The target is myelin protein zero-like 1 like, a protein from Percomorphaceae fishes, and the binder is a nanobody of 112 residues. Positions are numbered sequentially along each chain, not by an antibody scheme. All structures here are computed, and each effect comes from comparing predicted interfaces rather than from measurement.

Target sequence: VTNAFPDTILSFLFSHQTVTGPACAITIYADSEVIVQNGTTAVLRCTFDSSEVVTKATSVSWTFQSNQPDSFGFILYFSDGKAYPGQEEFKHRVQFVGDINKKDASIQLSPAQFSDNGTFFCDVKNPPDVSGTQGRTELRVVQK

Starting nanobody: EVQLVESGGGLVQAGGSLRLSCVASGIDVEDSYLAWYRQPPGNERDWVATIMGSRLFYADSVKGRFTVSRDNAKNTLYLQMNSLEPEDTATYYCWDMYNNIWGQGTLVTVSS

The predicted pose of the binder on its target:
């Protein structure tokens, strides 16, 4: 816990002024790389540490950056026990397989396709614990 | 109380353009995670676009044709729809993701 701040950063302080600033952090864990064969199931792990219990306000965002620079996608948003799929090419292949009450926000992608080559990002917010680095997993889909 | 009111729908010919508005109250659109979904007649709601902070995401079917923007002074989220096709016919909904609040929808009909 840090104490004194210069007066010129008051605008910084109001964004976490609840005295829960550094203690409001969330840590997200993901595998750095997952390699699967085309047509099989990819499990994309995402777990988190948070000092707060999970509530209805807990939310998870999964996004995707393909190995092509212009292809950035929204996969799934999970809140209050419900998953809201995003883009069509993942919609019927993605499933939230974690147990949010066990701080597990993992998803499953089945079947995995070559178009899934890229980076998957998991972001979790468990208010007031909302500050942290999103999880990042490189998915490589290979031939048999 | 959070409310989202969509407007700007209507009948337009294929190839035309339309701008939808989602006026928010009870939240600031600048700080919100917001999305557009659409429901074609007789089908499920399909994702169209999401704005999360400074990041924008578009469904492939609309990429290059639709643009999301904010007007913070009017507390309004916009969906600019260009090069409209008959398959874009749907009721379009604005969604506040954090609060799980949906608007009532605005109907867009694209005729050939």
């Amino acid at each position: 816990v840090t104490n004194a701040f210069p007066d010129t950063i008051l605008s910084f302080l109001f964004s976490h002024q609840t005295v829960t600033g550094p203690a409001c952090a969330i840590t997200i864990y993901a595998d750095s790389e997952v390699i699967v064969q085309n047509g099989t199931t990819a499990v994309l792990r995402c777990t988190f540490d948070s000092s707060e219990v999970v509530t209805k306000a807990t939310s998870v965002s999964w996004t995707f950056q393909s190995n092509q620079p212009d292809s950035f996608g929204f996969i799934l948003y999970f809140s209050d026990g419900k998953a809201y799929p995003g883009q069509e090419e993942f919609k019927h292949r993605v499933q939230f397989v974690g147990d949010i009450n066990k701080k597990d926000a993992s998803i499953q992608l089945s079947p995995a396709q070559f178009s899934d080559n890229g980076t998957f990002f998991c972001d979790v917010k468990n208010p007031p614990d909302v500050s942290g680095t999103q999880g990042r997993t490189e998915l490589r889909v290979v031939q048999k | 109380e959070v409310q989202l009111v969509e407007s700007g729908g209507g009948l337009v010919q294929a190839g035309g353009s339309l701008r939808l508005s989602c006026v928010a109250s009870g939240i600031d659109v600048e700080d919100s995670y917001l999305a557009w979904y659409r429901q074609p007649p007789g089908n499920e709601r399909d994702w169209v676009a999401t704005i999360m902070g400074s990041r924008l995401f578009y469904a492939d079917s609309v990429k290059g044709r639709f643009t999301v923007s904010r007007d913070n002074a009017k507390n309004t989220l916009y969906l600019q729809m260009n090069s409209l096709e008959p398959e874009d016919t749907a009721t379009y909904y604005c969604w506040d993701m954090y609060n799980n609040i949906w608007g009532q929808g605005t109907l867009v009909t694209v005729s050939s």

The starting design leans heavily on its framework. Its Trp47 lies against target Phe74, Gly86 and Gln87, its Tyr37 hydrogen-bonds to the backbone of target Pro85, and its Glu44 and Asp46 form salt bridges with target Lys91. CDR2 covers the patch around target Phe72, while the nanobody's Trp95, Met97, Asn100 and Trp102 gather around target Tyr77 and Tyr84. Each round mutates the best design so far, called the reference, and is compared with it.

Round 1 makes R55V+F57H in CDR2. Arg55 hydrogen-bonds to target Thr63 and rests on target Phe72, while Phe57 covers both of these and target Gly73 and Phe74. Predicted affinity decreases sharply, and the variant cannot be placed with confidence. Valine lacks arginine's reach and histidine is more polar than phenylalanine, so either could undermine this aromatic patch.

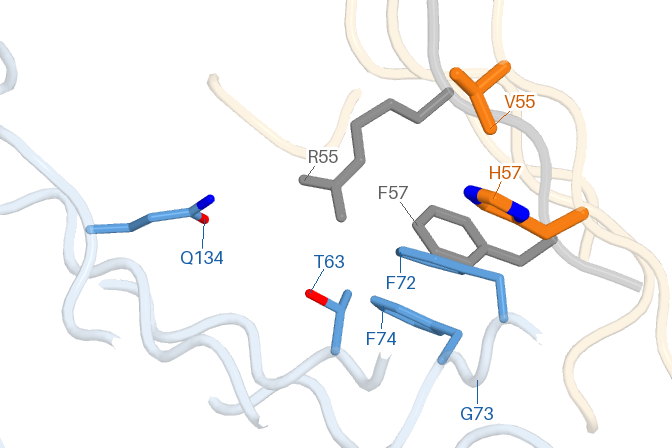
R55V+F57H near target Thr63, Phe72, Gly73 and Phe74, with old side chains gray, new ones orange and target residues blue. Only one of the repeated predictions is pictured each time, with dashes for its possible hydrogen bonds; the discussion ignores those that don't recur across predictions.

Round 2 tries Y33W+M52N. Tyr33 in CDR1 grazes target Ser61 and Lys125, and Met52 in CDR2 grazes target Ser61 and Thr63. The pair is disfavored by the calculation. No reliable pose emerges, and such light original contacts do not explain the loss.

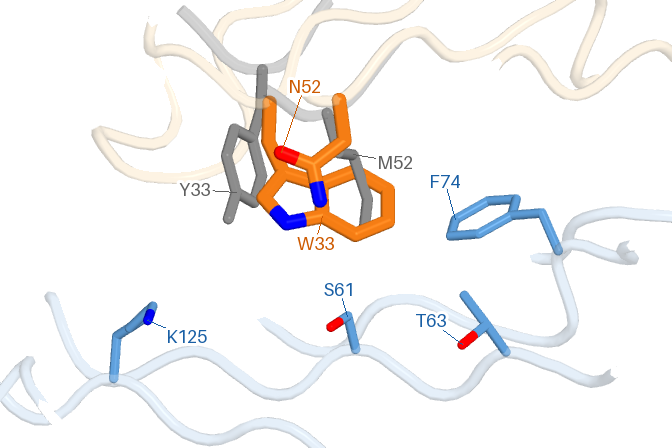
Y33W+M52N near target Ser61, Thr63, Phe74 and Lys125.

Round 3 makes V29I at a CDR1 position with no lasting target contact. Predicted binding is essentially unchanged. Isoleucine also stays clear of the target, and the starting design remains the reference.

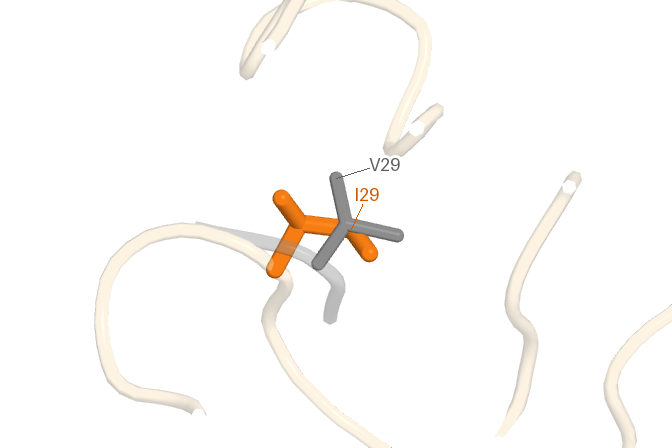
V29I, with no target residue near enough to draw.

Round 4 brings W95L+N99E to CDR3. Trp95 spans target Tyr77 and Tyr84, whereas Asn99 has no steady partner. Predicted affinity increases greatly, and this variant becomes the reference. Leu95 keeps the contact with target Tyr77, and Glu99 brushes target Ala57 and Pro127. The Glu44 salt bridge disappears, but the nanobody's Tyr33, Tyr37 and Thr50 now pack against target Lys125, Tyr84 and Phe74, respectively. A smaller residue at 95 may let the surfaces settle together, although this round cannot separate the two mutations.

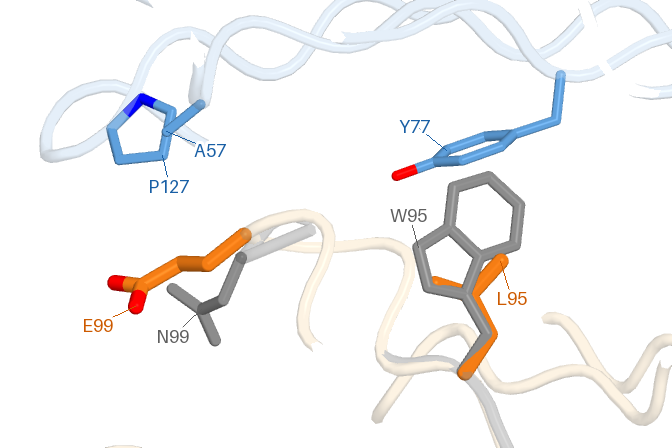
W95L+N99E near target Ala57, Tyr77 and Pro127, with the old binder laid onto the new pose.

Round 5 tests Y98F, removing the hydroxyl from a CDR3 ring that rests on target Val130. The modelled interaction gets stronger, and Phe98 is carried forward. The ring now lies against target Lys125, whose long hydrocarbon stem plausibly suits a wholly nonpolar neighbor.

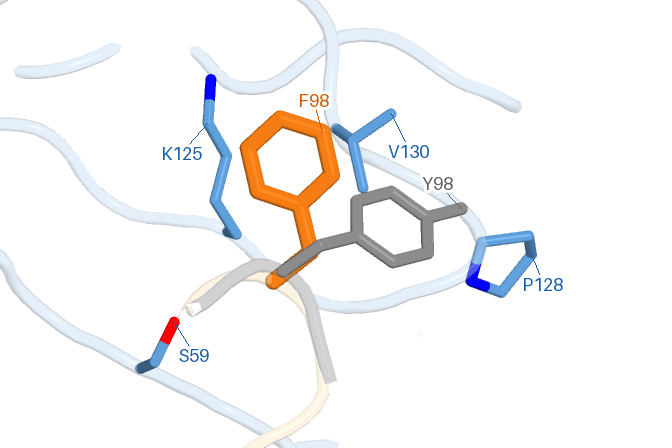
Y98F near target Ser59, Lys125, Pro128 and Val130.

Round 6 combines F98P+E99R+N100Q. In the reference, Phe98 contacts target Lys125 and Glu99 contacts target Pro127, while Asn100 packs against and hydrogen-bonds to target Tyr77 and Ser79. The combination is computed to be highly unfavorable and yields no trustworthy pose. A constrained backbone, a reversed charge and a longer amide could each disturb CDR3.

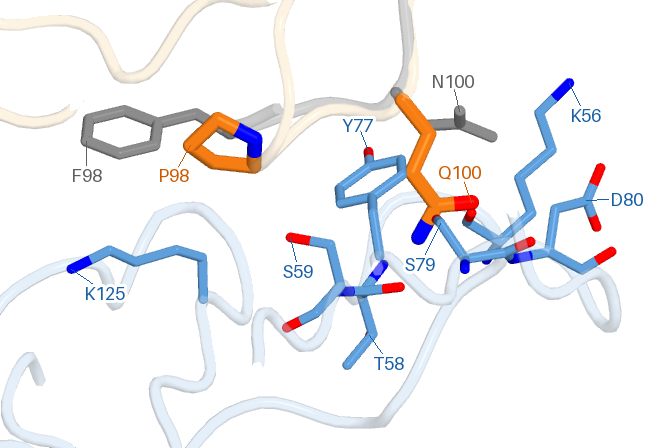
F98P and N100Q near target Ser59, Tyr77, Ser79 and Lys125, with the variant laid onto the earlier pose.

Round 7 introduces S54D+L56I at CDR2 positions that make no consistent contact with the target. Predicted affinity stays about level. Neither new side chain finds a partner, and the reference is retained.

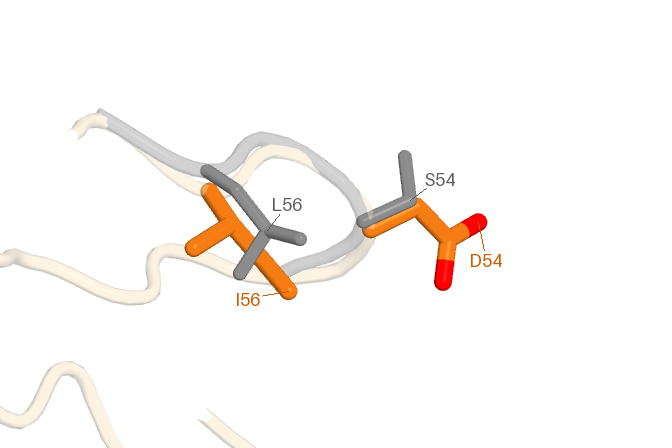
S54D+L56I, with no target residue within drawing range.

Round 8 makes T50S, deleting a methyl group from a CDR2 residue that touches target Phe74. Predicted binding is much weaker. Ser50 loses that contact and the pose shifts. The nanobody's Arg45 reaches target Tyr84, but its Tyr33 leaves target Asp123 and Lys125, and its Met52 leaves target Thr63. The methyl appears to help seat the whole binder.

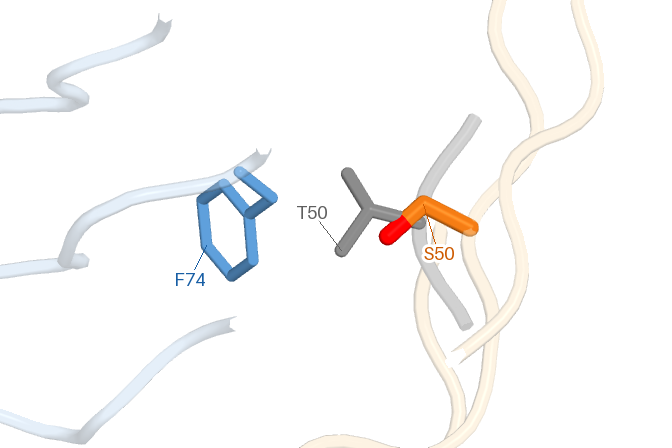
T50S beside target Phe74.

Round 9 pairs L95W+F98L, where Leu95 sits on target Tyr77 and Phe98 on target Lys125. The calculation strongly disfavors the pair. Trp95 regains target Tyr84, and Leu98 keeps target Lys125 while bonding through its backbone to target Tyr77. However, the nanobody's Thr50 and Met52 lose target Phe74, and its Met97 loses a backbone hydrogen bond to target Ser59. The bulky tryptophan may gain local contact at its neighbors' expense.

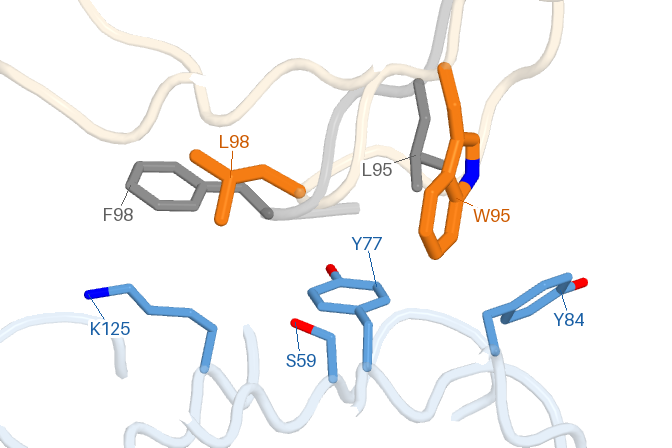
L95W+F98L near target Ser59, Tyr77, Tyr84 and Lys125.

Round 10 tries R55Y+D96S. Arg55 rests on target Phe72, and Asp96 only skims target Tyr77. The modelled interaction gets far weaker. Both replacements keep those contacts, yet the pose moves, separating the nanobody's Tyr33, Tyr37 and Thr50 from target Lys125, Pro85 and Phe74, respectively. The local contacts do not reveal why.

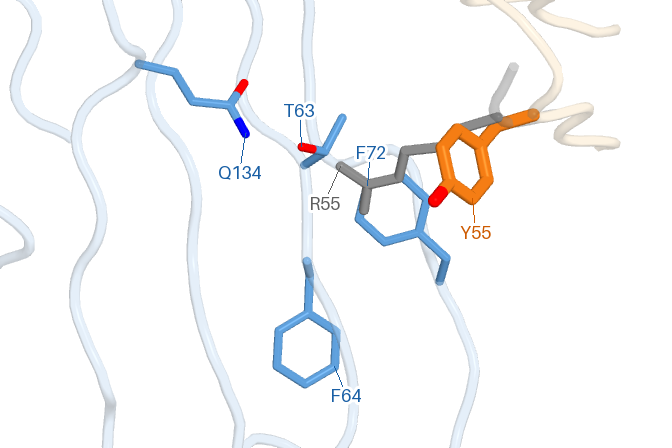
R55Y near target Thr63, Phe64, Phe72 and Gln134.

Round 11 makes Y33I+F57Y. Tyr33 hydrogen-bonds to target Asp123 and lies on target Lys125, while Phe57 covers target Phe72, Gly73 and Phe74. Predicted affinity falls steeply. Ile33 makes no steady contact, and Tyr57 keeps only target Phe72, adding a hydrogen bond to its backbone. In the shifted pose, the nanobody's Thr50 and Met52 also leave target Phe74. New contacts elsewhere apparently cannot replace the lost packing.

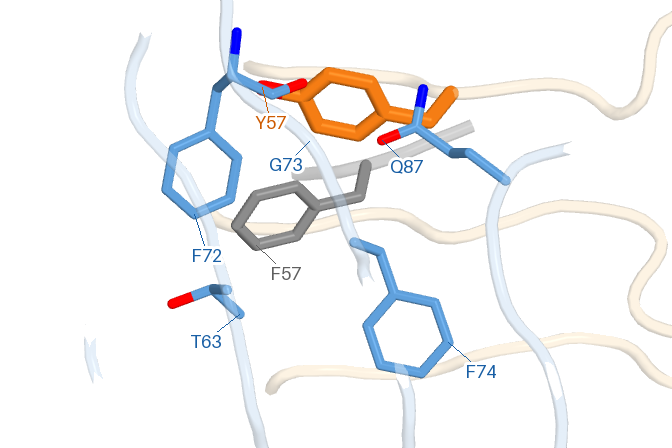
F57Y near target Thr63, Phe72, Gly73, Phe74 and Gln87.

Round 12 tests L95W+N100Q, enlarging two residues that touch target Tyr77, with Asn100 also bonded to target Ser79. The result is computed to be very unfavorable. Without a dependable pose, crowding around target Tyr77 is only a guess.

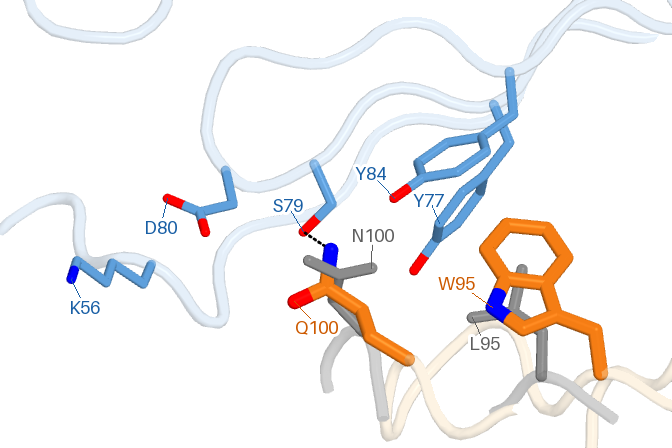
L95W+N100Q near target Tyr77, Ser79, Asp80 and Tyr84.

Round 13 combines R55T+L95W+F98Y, at residues that contact target Phe72, Tyr77 and Lys125, respectively. Predicted binding is far weaker. Thr55 holds on to target Phe72, Trp95 adds target Tyr84, and Tyr98 moves to target Pro127. The nanobody's Tyr37, Thr50 and Met97 lose their links to target Tyr84, Phe74 and Ser59, respectively. The overlap with round 9 casts suspicion on Trp95, though Tyr98 also undoes an earlier gain.

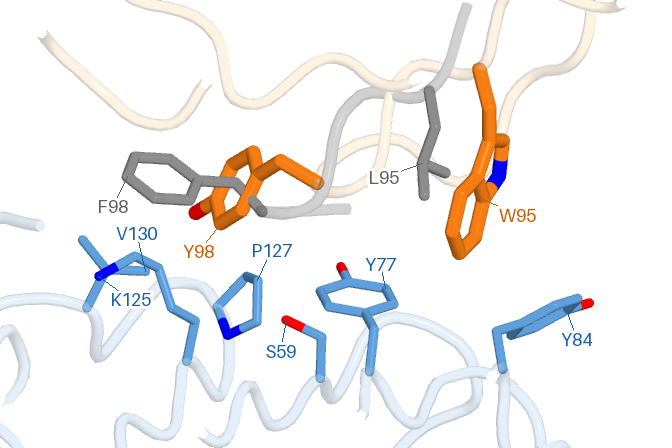
L95W+F98Y near target Tyr77, Tyr84, Lys125, Pro127 and Val130.

Round 14 applies R55T+L95W+N100Q. Arg55 touches target Phe72, Leu95 touches target Tyr77, and Asn100 engages target Tyr77 and Ser79. The calculation heavily disfavors this set, and its placement is uncertain. Shortening residue 55 evidently does not rescue the pair from round 12.

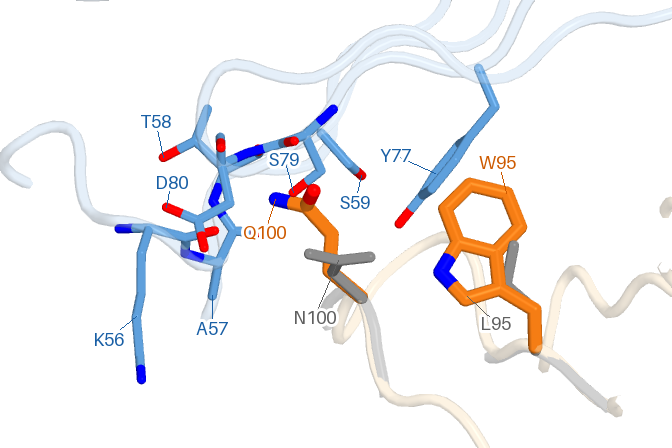
L95W+N100Q near target Ser59, Tyr77 and Ser79, with the variant laid onto the earlier pose.

Round 15 makes F57Y+N100Q, altering the ring over target Phe72, Gly73 and Phe74 and the amide at target Tyr77 and Ser79. Predicted affinity drops substantially. The pose shifts, leaving Tyr57 with just a hydrogen bond to the backbone of target Phe72. Gln100 gives up target Ser79 and spreads over target Ser59, Val60, Ser61, Tyr77 and Lys125, while the nanobody's Tyr33, Met97 and Glu99 lose contacts. The longer amide seems to displace existing interactions, though Tyr57 may share the blame.

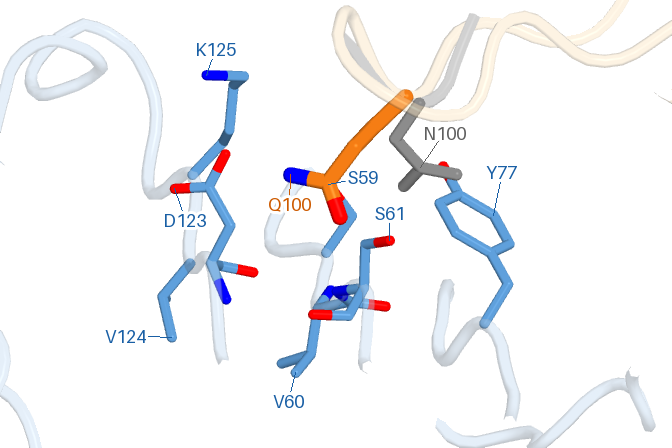
N100Q near target Ser59, Val60, Ser61, Tyr77 and Lys125, with the old binder laid onto the new pose.

Round 16 joins F57Y+L95W+N100Q. Phe57 lies on the target's Phe72 patch, and Leu95 and Asn100 both meet target Tyr77. The modelled interaction is again much weaker. No pose is convincing, so the loss cannot be traced to particular contacts.

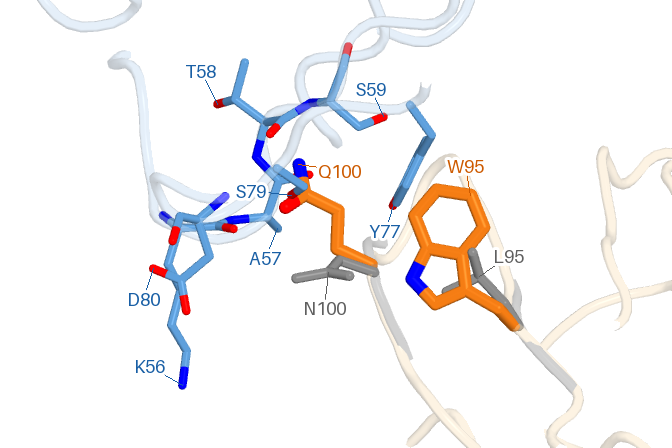
L95W+N100Q near target Lys56, Tyr77, Ser79 and Asp80, with the variant laid onto the earlier pose.

Round 17 introduces L34F+G53D+N100G. Leu34 and Gly53 have no steady target contacts, whereas Asn100 bonds to target Tyr77 through its backbone and also engages target Ser79. Predicted binding is stronger, and all three mutations enter the reference. Phe34 and Asp53 stay off the target, and Gly100 keeps only the backbone bond. The nanobody's Tyr33 also loses its bond to target Asp123, and its Met52 leaves target Phe74. Contacts do not explain this gain; glycine may relax CDR3, or the other mutations may act indirectly.

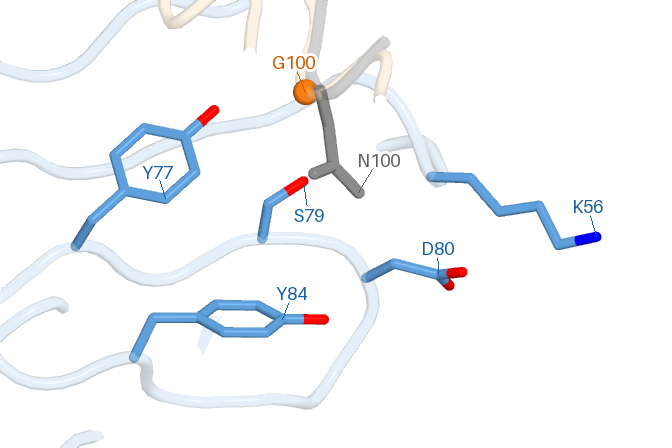
N100G near target Tyr77, Ser79, Asp80 and Tyr84.

Round 18 tries F98S+G100R. Phe98 now rests on target Lys125 and Val130, and Gly100 bonds through its backbone to target Tyr77. The pair is computed to be strongly unfavorable. Ser98 hardly reaches target Lys125, and Arg100 trades the backbone bond for contact with target Ala57 and Ser59. Losing either the ring or that bond could account for the decline.

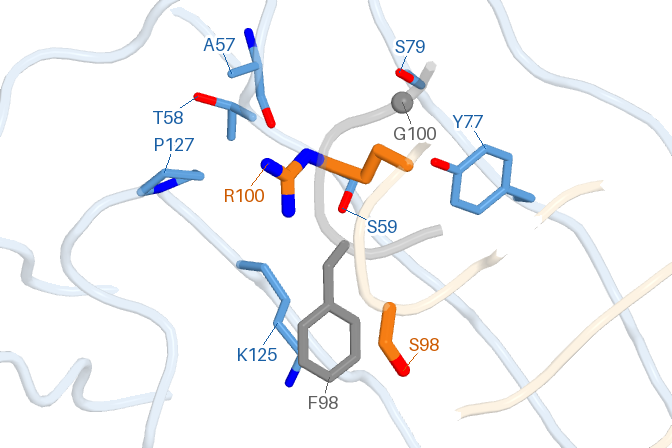
F98S+G100R near target Ala57, Ser59, Tyr77 and Lys125.

The best design overall comes from round 17 and carries L34F+G53D+W95L+Y98F+N99E+N100G. Its interface is modelled with confidence, and its predicted binding is far stronger than that of the start.

Final nanobody: EVQLVESGGGLVQAGGSLRLSCVASGIDVEDSYFAWYRQPPGNERDWVATIMDSRLFYADSVKGRFTVSRDNAKNTLYLQMNSLEPEDTATYYCLDMFEGIWGQGTLVTVSS

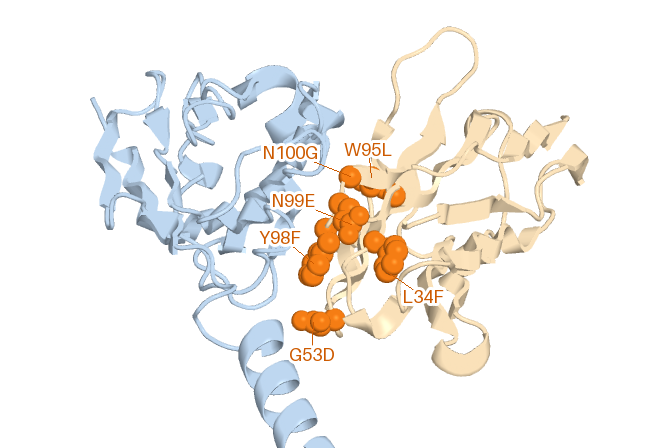
The final complex, with the target pale blue, the binder pale orange and side chains that differ from the start shown as orange spheres.

The predictions favor a binder that fits closely over the target's exposed aromatic residues. The nanobody's Phe57 and Trp47 cover the patch from target Phe72 to Phe74, its Leu95 and Met97 meet target Tyr77, and its Tyr37 and Trp102 lie on target Tyr84. These positions appear to need nonpolar or aromatic side chains, with moderate size at 95. Polar anchors complete the fit: the nanobody's Asp46 pairs with target Lys91, its Tyr37 bonds to the backbone of target Pro85, and its CDR3 backbone bonds to target Ser59 and Tyr77.

Single mutations give the clearest guidance, favoring phenylalanine over tyrosine at nanobody position 98, beside target Lys125 and Val130, and threonine over serine at 50. Evidence from combinations suggests keeping position 100 small, retaining Tyr33 and Arg55, and avoiding tryptophan at 95, more polar rings at 57 and glutamine or arginine at 100. Above all, the calculations disfavor new local contacts that come at the cost of the surrounding fit.